Shaping a minibinder to a DUF2384 protein

The surface our binder covers is a stretch of helices and adjoining loops, where exposed hydrophobic side chains lie among polar and charged ones. It belongs to a DUF2384 domain-containing protein from Rheinheimera, and the binder, 75 residues long, meets it mainly with its first and third helices. Every structure and outcome here comes from computation, and no affinity has been measured.

The target sequence is MTKQVKNKTSEAELRNYKAVQFAASNLFDGDMAATHKWLNEPVYGLGDKAPVNMLSSETETQQVLDLIGRLEHGVFS

The starting binder, our first lead, is SEELKRFIKVEDTAYEAVVNADSDEEVEEIVSAAKSYVRENFPPEFHALMHELLDDTVEPARPRMAMRLALKALQ

Structure prediction before any mutation:
Amino acid sequence: MTKQVKNKTSEAELRNYKAVQFAASNLFDGDMAATHKWLNEPVYGLGDKAPVNMLSSETETQQVLDLIGRLEHGVFS
Amino acid sequence: SEELKRFIKVEDTAYEAVVNADSDEEVEEIVSAAKSYVRENFPPEFHALMHELLDDTVEPARPRMAMRLALKALQ
Repeated sequence: MTKQVKNKTSEAELRNYKAVQFAASNLFDGDMAATHKWLNEPVYGLGDKAPVNMLSSETETQQVLDLIGRLEHGVFS
Repeated sequence: SEELKRFIKVEDTAYEAVVNADSDEEVEEIVSAAKSYVRENFPPEFHALMHELLDDTVEPARPRMAMRLALKALQ
């Protein structure tokens, strides 16, 4: 085992992706092209971070899920 | 991670092909090919994920595909 191992995706990151992908797909009514585009592009409500880059942290993953919930229900105050 | 981003590109390609498929047989071929590609090119934790994601997204797409094909036949 070395410090030179490239970024490998953890099982936690995969679970977080599954949750976020499912929530985002609901936001876009099953349009997976739009869903994947949204996940890979910087999002203003997330401080210009792409959701896909926020999945290794449980706290950041929750921020993504919370934003999706607000967008889905139209809460923007 | 870059590995997850590569996985997402595979998923996106597979989903696009499913949405544009002209038959249930073509859908099954695309799904099988995507699952095989992930099995060959990604660690085991991705294998179950690809199965779950394709199963959850493909089943809703079948009625839209049938409707799209029916509308094409009317044109």

Mutations are always in the binder, and the residues they touch are the target's.

We begin in helix 1 with Glu11 to Arg and Tyr15 to Val. Glu11 hydrogen-bonds to target Tyr17 and Gln21, while Tyr15 bonds to the Gly30 backbone and rests on Met32. Relative to the current lead, the pair makes the predicted interaction weaker. Arginine only grazes the target, and valine keeps just Met32, so the lost hydrogen bonds are a likely cause.

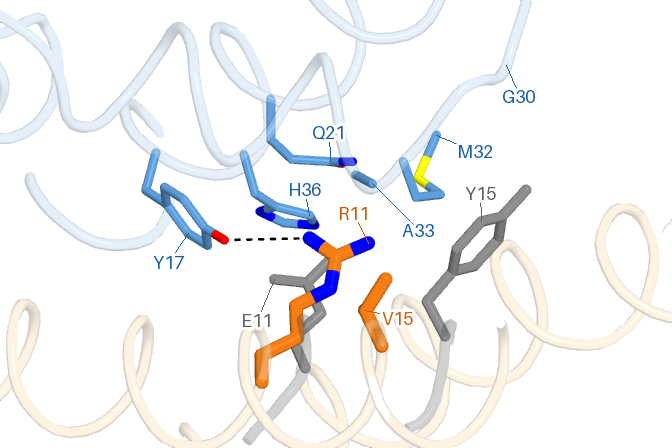
Glu11 to Arg and Tyr15 to Val near target Tyr17, Gln21 and Met32, with old side chains gray, new ones orange and target residues blue. In every panel, a dashed line is a polar contact in that particular model; a bond that most other predictions lack is treated as absent in the text.

Next come Glu45 to Lys and Arg64 to Glu, in helix 3. Glu45 lies against target Leu14, and Arg64 brushes Gly30. Should both be made, recognition is expected to continue about unaltered. Lys45 adds a bond to the Thr9 backbone and Glu64 makes no lasting contact, but two hydrogen bonds vanish from helix 1, perhaps cancelling any gain.

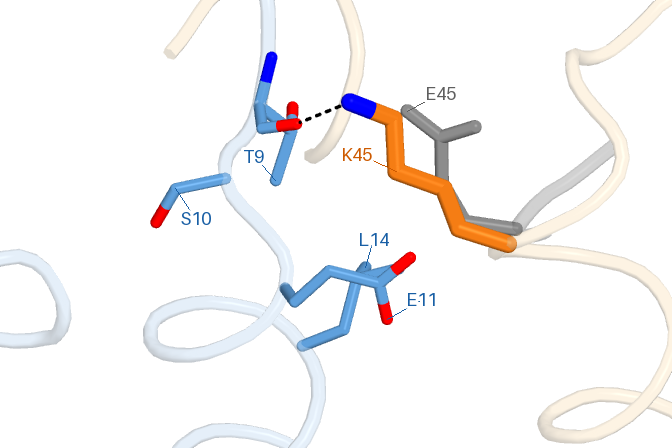
Glu45 to Lys beside target Thr9, Glu11 and Leu14.

Now take Ile8 to Gln and Glu11 to Gln. Ile8 sits against target Tyr17 and Val52, and Glu11 bonds to Tyr17 and Gln21. Engineered into the current lead, these mutations greatly tighten predicted binding. Gln11 keeps the glutamate's contacts, while Gln8 adds hydrogen bonds to Tyr17 and Asn40, suggesting that this patch suits a polar group. This mutant becomes the lead.

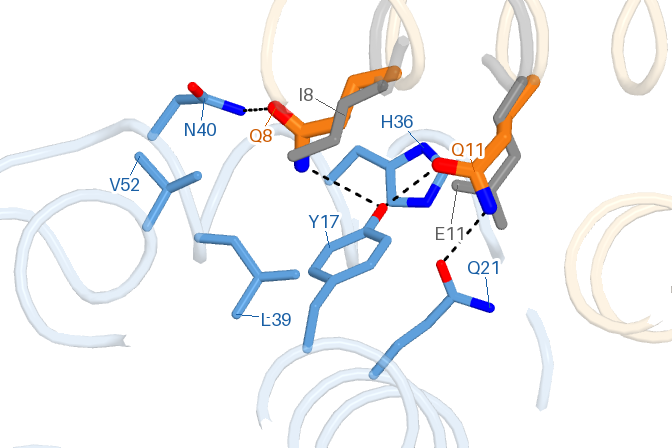
Ile8 to Gln and Glu11 to Gln with target Tyr17, Gln21, His36 and Asn40.

We turn to Leu49 to Ile and Arg64 to Gly. Leu49 touches target Leu14 and Arg15, and Arg64 now bonds to the Asp29 backbone. In our computational screen, the pair is predicted to weaken binding sharply. Ile49 holds only Leu14, and glycine has no side chain to reach Asp29. Either loss could matter.

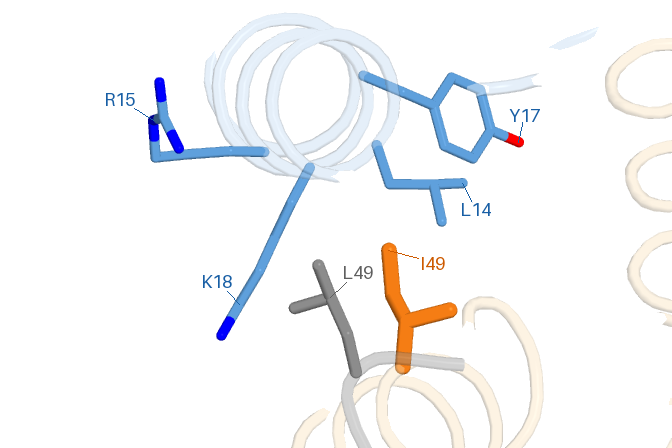
Leu49 to Ile beside target Leu14, Arg15 and Lys18.

Consider Leu4 to Lys with Asp56 to Ala. Leu4 nestles against target Tyr17 and Val52, and Asp56 forms a salt bridge with Lys18. Introducing them is expected to lower binding greatly. The binder settles in a different pose, where both new residues barely reach the target. Charging a hydrophobic contact while removing a salt bridge plausibly unseats it.

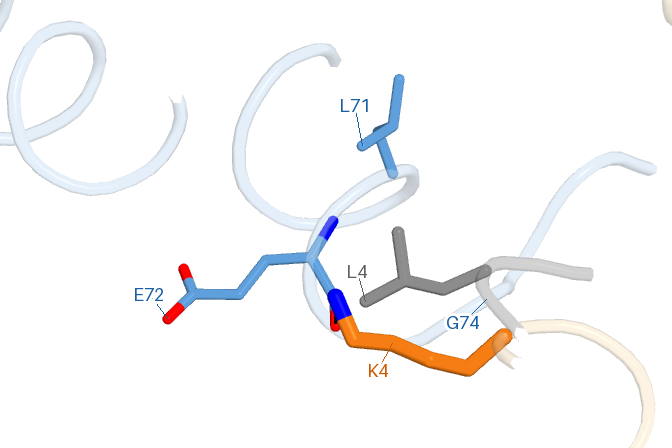
Leu4 to Lys near target Leu71, Glu72 and Gly74, with the old binder laid onto the new pose.

The next mutant carries Lys5 to Arg and Arg64 to Gln. Lys5 bonds to target Asn53, and Arg64 to the Asp29 backbone. Against the current lead, the modelled interaction is much weaker. Arg5 gains a bond to Asn40, but Gln64 makes no stable contact, and binder Phe46 and Leu49 lose some packing. Helix 3 seems to bear the cost.

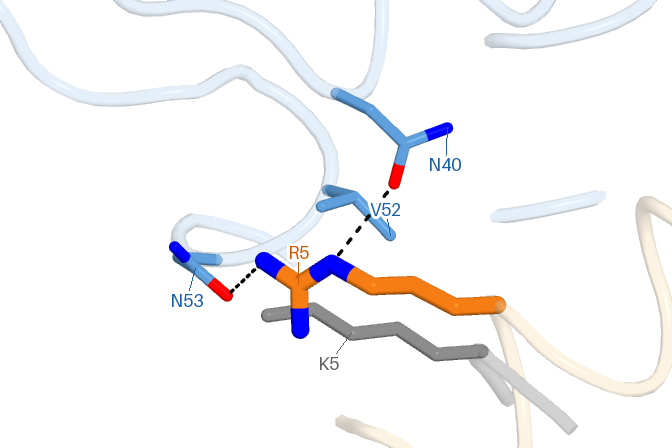
Lys5 to Arg with target Asn40, Val52 and Asn53.

Then we have Asp12 to Phe and Phe46 to Leu. Asp12 bonds to target His36, and Phe46 covers Ser10, Glu11 and Leu14. Should these be made, predicted recognition stays much the same. Phe12 trades the hydrogen bond for packing on Ala33 and His36, and Leu46 still covers Glu11 and Leu14, so each may be an adequate substitute.

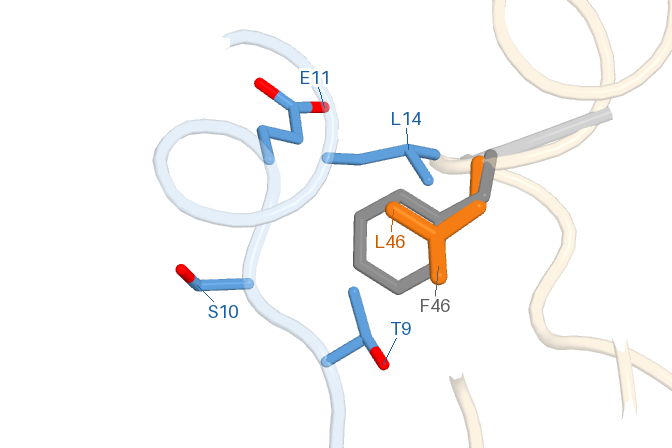
Phe46 to Leu beside target Ser10, Glu11 and Leu14.

Here Phe46 to Leu is paired with Leu49 to Ile. Both original residues lean on target Leu14. Built into the current lead, the mutations loosen modelled binding severely. Leu46 keeps only Leu14, Ile49 moves to Tyr17 and Lys18, and binder Gln8 loses its bond to Tyr17. Reshaping two neighbours together may shift how this particular lead sits.

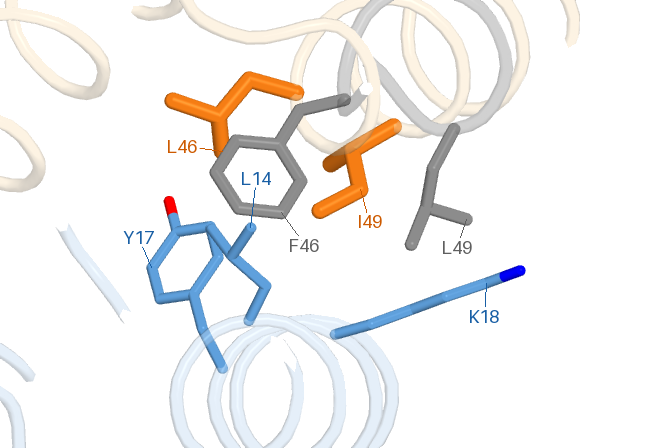
Leu49 to Ile and Phe46 to Leu near target Leu14, Tyr17 and Lys18, with the old binder laid onto the new pose.

Now for Tyr15 to Leu and Leu53 to Phe. Tyr15 rests on target Met32, while Leu53 fits among Leu14, Tyr17 and Lys18. Our screen predicts far weaker binding. Leu15 touches Met32 and Ala33, but Phe53 leaves all three partners for Met32 and His36. The ring may be too bulky for the leucine's place.

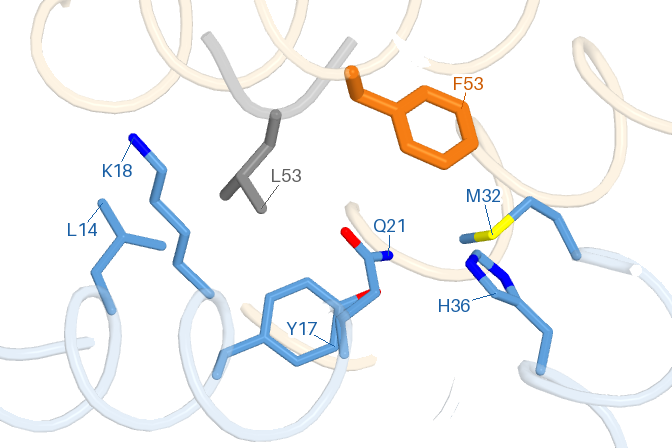
Leu53 to Phe among target Leu14, Tyr17, Lys18, Met32 and His36.

We try Leu4 to Tyr with Arg64 to Lys, changing the contact with target Tyr17 and Val52 and the bond to Asp29. Introducing these should, by prediction, lower binding steeply. Tyr4 exchanges Tyr17 for Glu13, and Lys64 merely skims the Asp29 loop. Positive charge alone apparently cannot reproduce the arginine's contact, though the tyrosine may share the blame.

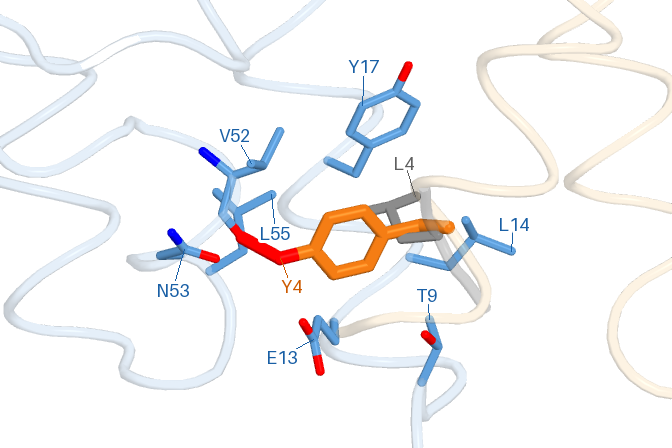
Leu4 to Tyr near target Glu13, Tyr17 and Val52.

Next are Leu4 to Asn and Phe46 to Gln, whose original side chains cover target Tyr17, Val52 and the stretch from Ser10 to Leu14. Compared with the current lead, the computed interaction is weaker. Asn4 bonds to Glu13 but leaves Tyr17, and Gln46 touches only Leu14. Amides probably cover these surfaces less well than hydrophobic groups do.

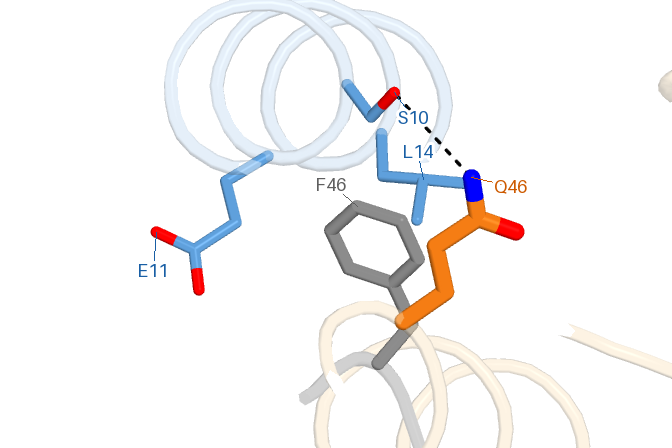
Phe46 to Gln beside target Ser10, Glu11 and Leu14.

Take Phe46 to Leu with Pro60 to Tyr. Phe46 covers target Ser10, Glu11 and Leu14, and Pro60 touches Gly30 and Met32. Should both be made, recognition is predicted to improve. Leu46 retains Glu11 and Leu14, while Tyr60 keeps the proline's partners and adds packing and a hydrogen bond at Ser25. That extra reach may explain the gain, although the tyrosine is not tested alone. We carry both mutations forward.

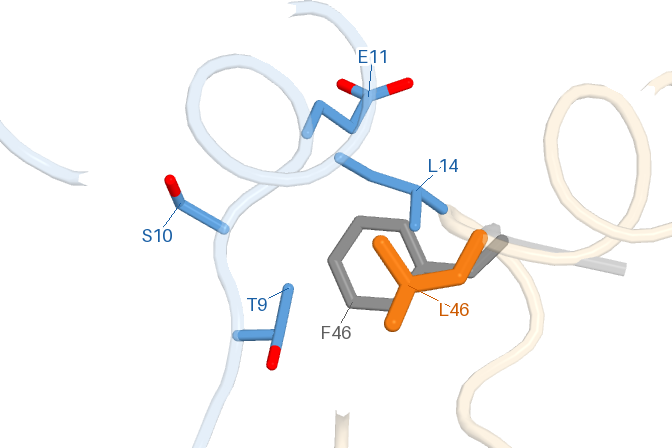
Phe46 to Leu with target Thr9, Ser10, Glu11 and Leu14.

Back in helix 1, we make Gln8 to Asp and Asp12 to His. Gln8 bonds to target Asn40, and Asp12 to His36. Engineered into the current lead, the pair roughly preserves predicted binding. Asp8 bonds to Tyr17, His36 and Asn40, while His12 only lies against His36. The bond to His36 has effectively changed hands, which may explain the tie, and the lead stays.

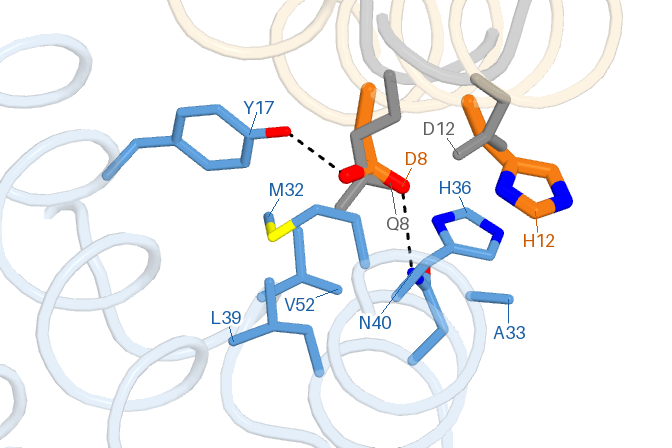
Gln8 to Asp and Asp12 to His with target Tyr17, His36 and Asn40.

Now come Glu52 to Tyr and Thr57 to Phe. Glu52 pairs with the charge on target Lys18, and Thr57 touches Met32. Our screen predicts essentially unchanged binding. Tyr52 packs against Lys18, and Phe57 spreads over Gln21, Met32 and His36. That added packing may be offset by the lost salt bridge and two hydrogen bonds lost from binder Gln11.

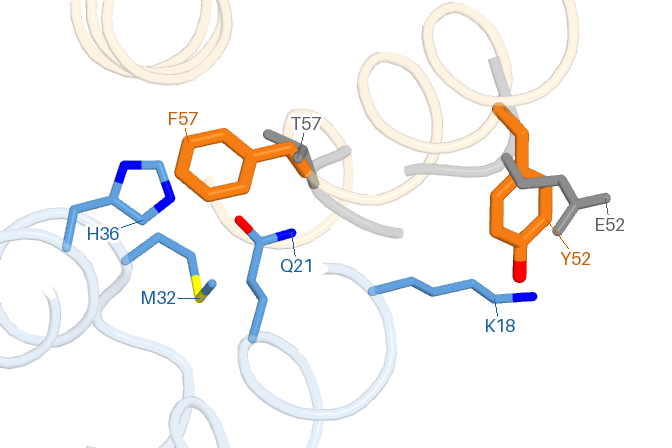
Thr57 to Phe and Glu52 to Tyr with target Lys18, Gln21, Met32 and His36.

Consider Gln8 to Phe and Gln11 to Tyr. Between them, the glutamines bond to target Tyr17, Gln21, His36 and Asn40. Introducing the rings is expected to lower binding substantially. Both pack against Tyr17, but of those bonds only the one to Gln21 survives. Packing seems a poor replacement for this polar network.

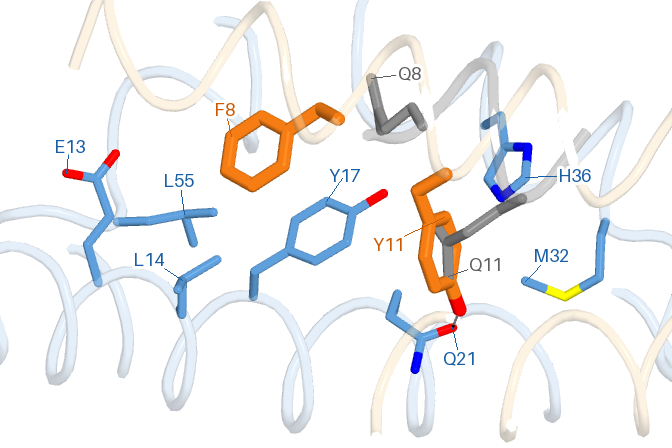
Gln11 to Tyr and Gln8 to Phe near target Tyr17, Gln21 and His36.

We move to Lys5 to Arg and Gln11 to Glu. Lys5 now only grazes target Asn40 and Val52, while Gln11 bonds to Tyr17, Gln21 and His36. Relative to the current lead, the predicted interaction is neither stronger nor weaker. Arg5 bonds to Asn40 and Asn53 without evident benefit, and Glu11 keeps all three bonds. This hints that the earlier gain from the two glutamines owes more to position 8.

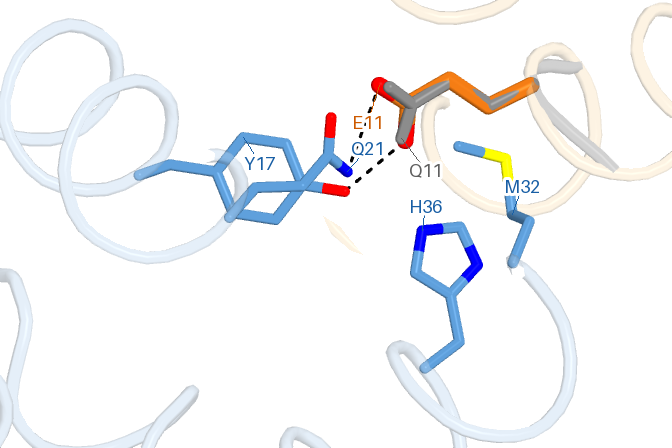
Gln11 to Glu with target Tyr17, Gln21 and His36.

Then there are Asp12 to Glu and Tyr15 to Ile. Asp12 bonds to target His36, and Tyr15 reaches Met32 and the Gly30 backbone. Should these be made, recognition is predicted to deteriorate badly. Glu12 keeps its bond, but Ile15 retains only Met32, and binder Arg64 lets go of Asp29. A weaker hold on that loop is the likely reason.

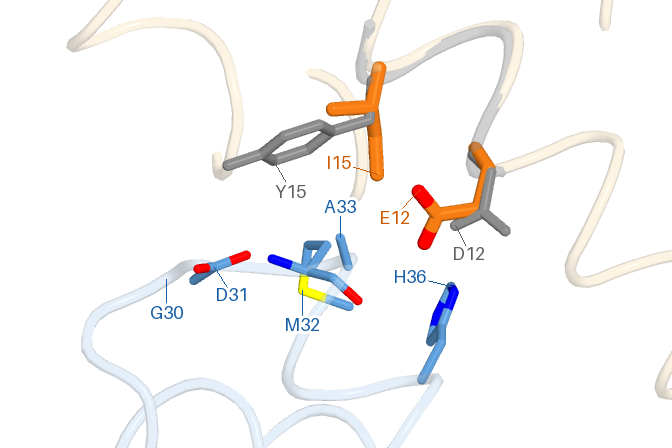
Asp12 to Glu and Tyr15 to Ile near target Gly30, Met32 and His36.

Now take Tyr15 to Trp and Leu49 to Ile. Tyr15 contacts target Gly30 and Met32, and Leu49 touches Leu14 and Arg15. Placed in the current lead, the mutations tighten predicted binding. Trp15 keeps the backbone bond and spreads across Gly30, Asp31 and Met32. Ile49 adds Lys18, and binder Glu52 gains a salt bridge to Arg15. The larger ring plausibly helps, but Ile49 also appears in two much weaker mutants, so its contribution remains unclear. Both mutations are kept.

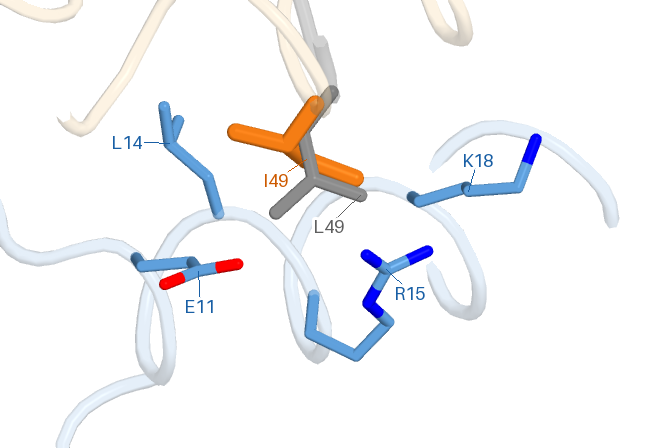
Leu49 to Ile with target Leu14, Arg15 and Lys18.

That last mutant is the best overall, with a confidently modelled interface and far stronger predicted binding than the start. It carries Gln8, Gln11, Trp15, Leu46, Ile49 and Tyr60.

Its sequence is SEELKRFQKVQDTAWEAVVNADSDEEVEEIVSAAKSYVRENFPPELHAIMHELLDDTVEYARPRMAMRLALKALQ

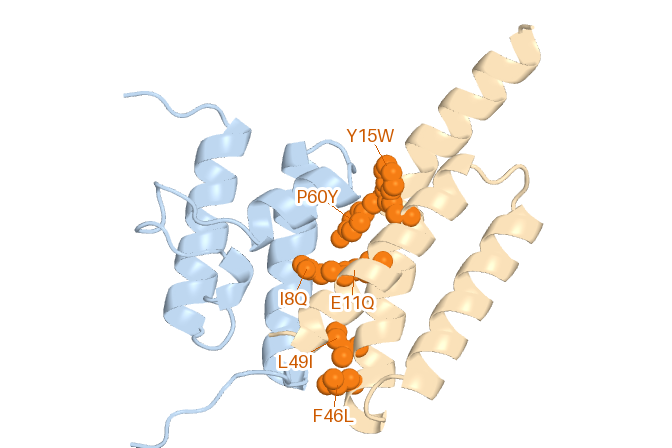
The final complex, with the target pale blue, the binder pale orange and side chains that differ from the start as orange spheres.

So what does this target want? The predictions favor polar side chains at binder positions 8 and 11, Gln or Asp at the first and Gln or Glu at the second, bonding to target Tyr17, Gln21, His36 and Asn40. Around them they favor hydrophobic packing: leucines at 4 and 53 against target Tyr17, and nonpolar residues at 46 and 49 over target Leu14. Toward the target's Ser25 to Met32 stretch, they favor large rings that can hydrogen-bond at binder positions 15 and 60, with Arg64 reaching the Asp29 backbone. The best design also sets binder Glu52 and Asp56 against target Lys18, while positions 5 and 12 look more forgiving.

The predictions argue against aromatic rings at 8 and 11 together, aliphatic residues at 15, phenylalanine at 53, and replacing Leu4 or an engaged Arg64. Since the mutations all come in pairs, each of these preferences remains an inference.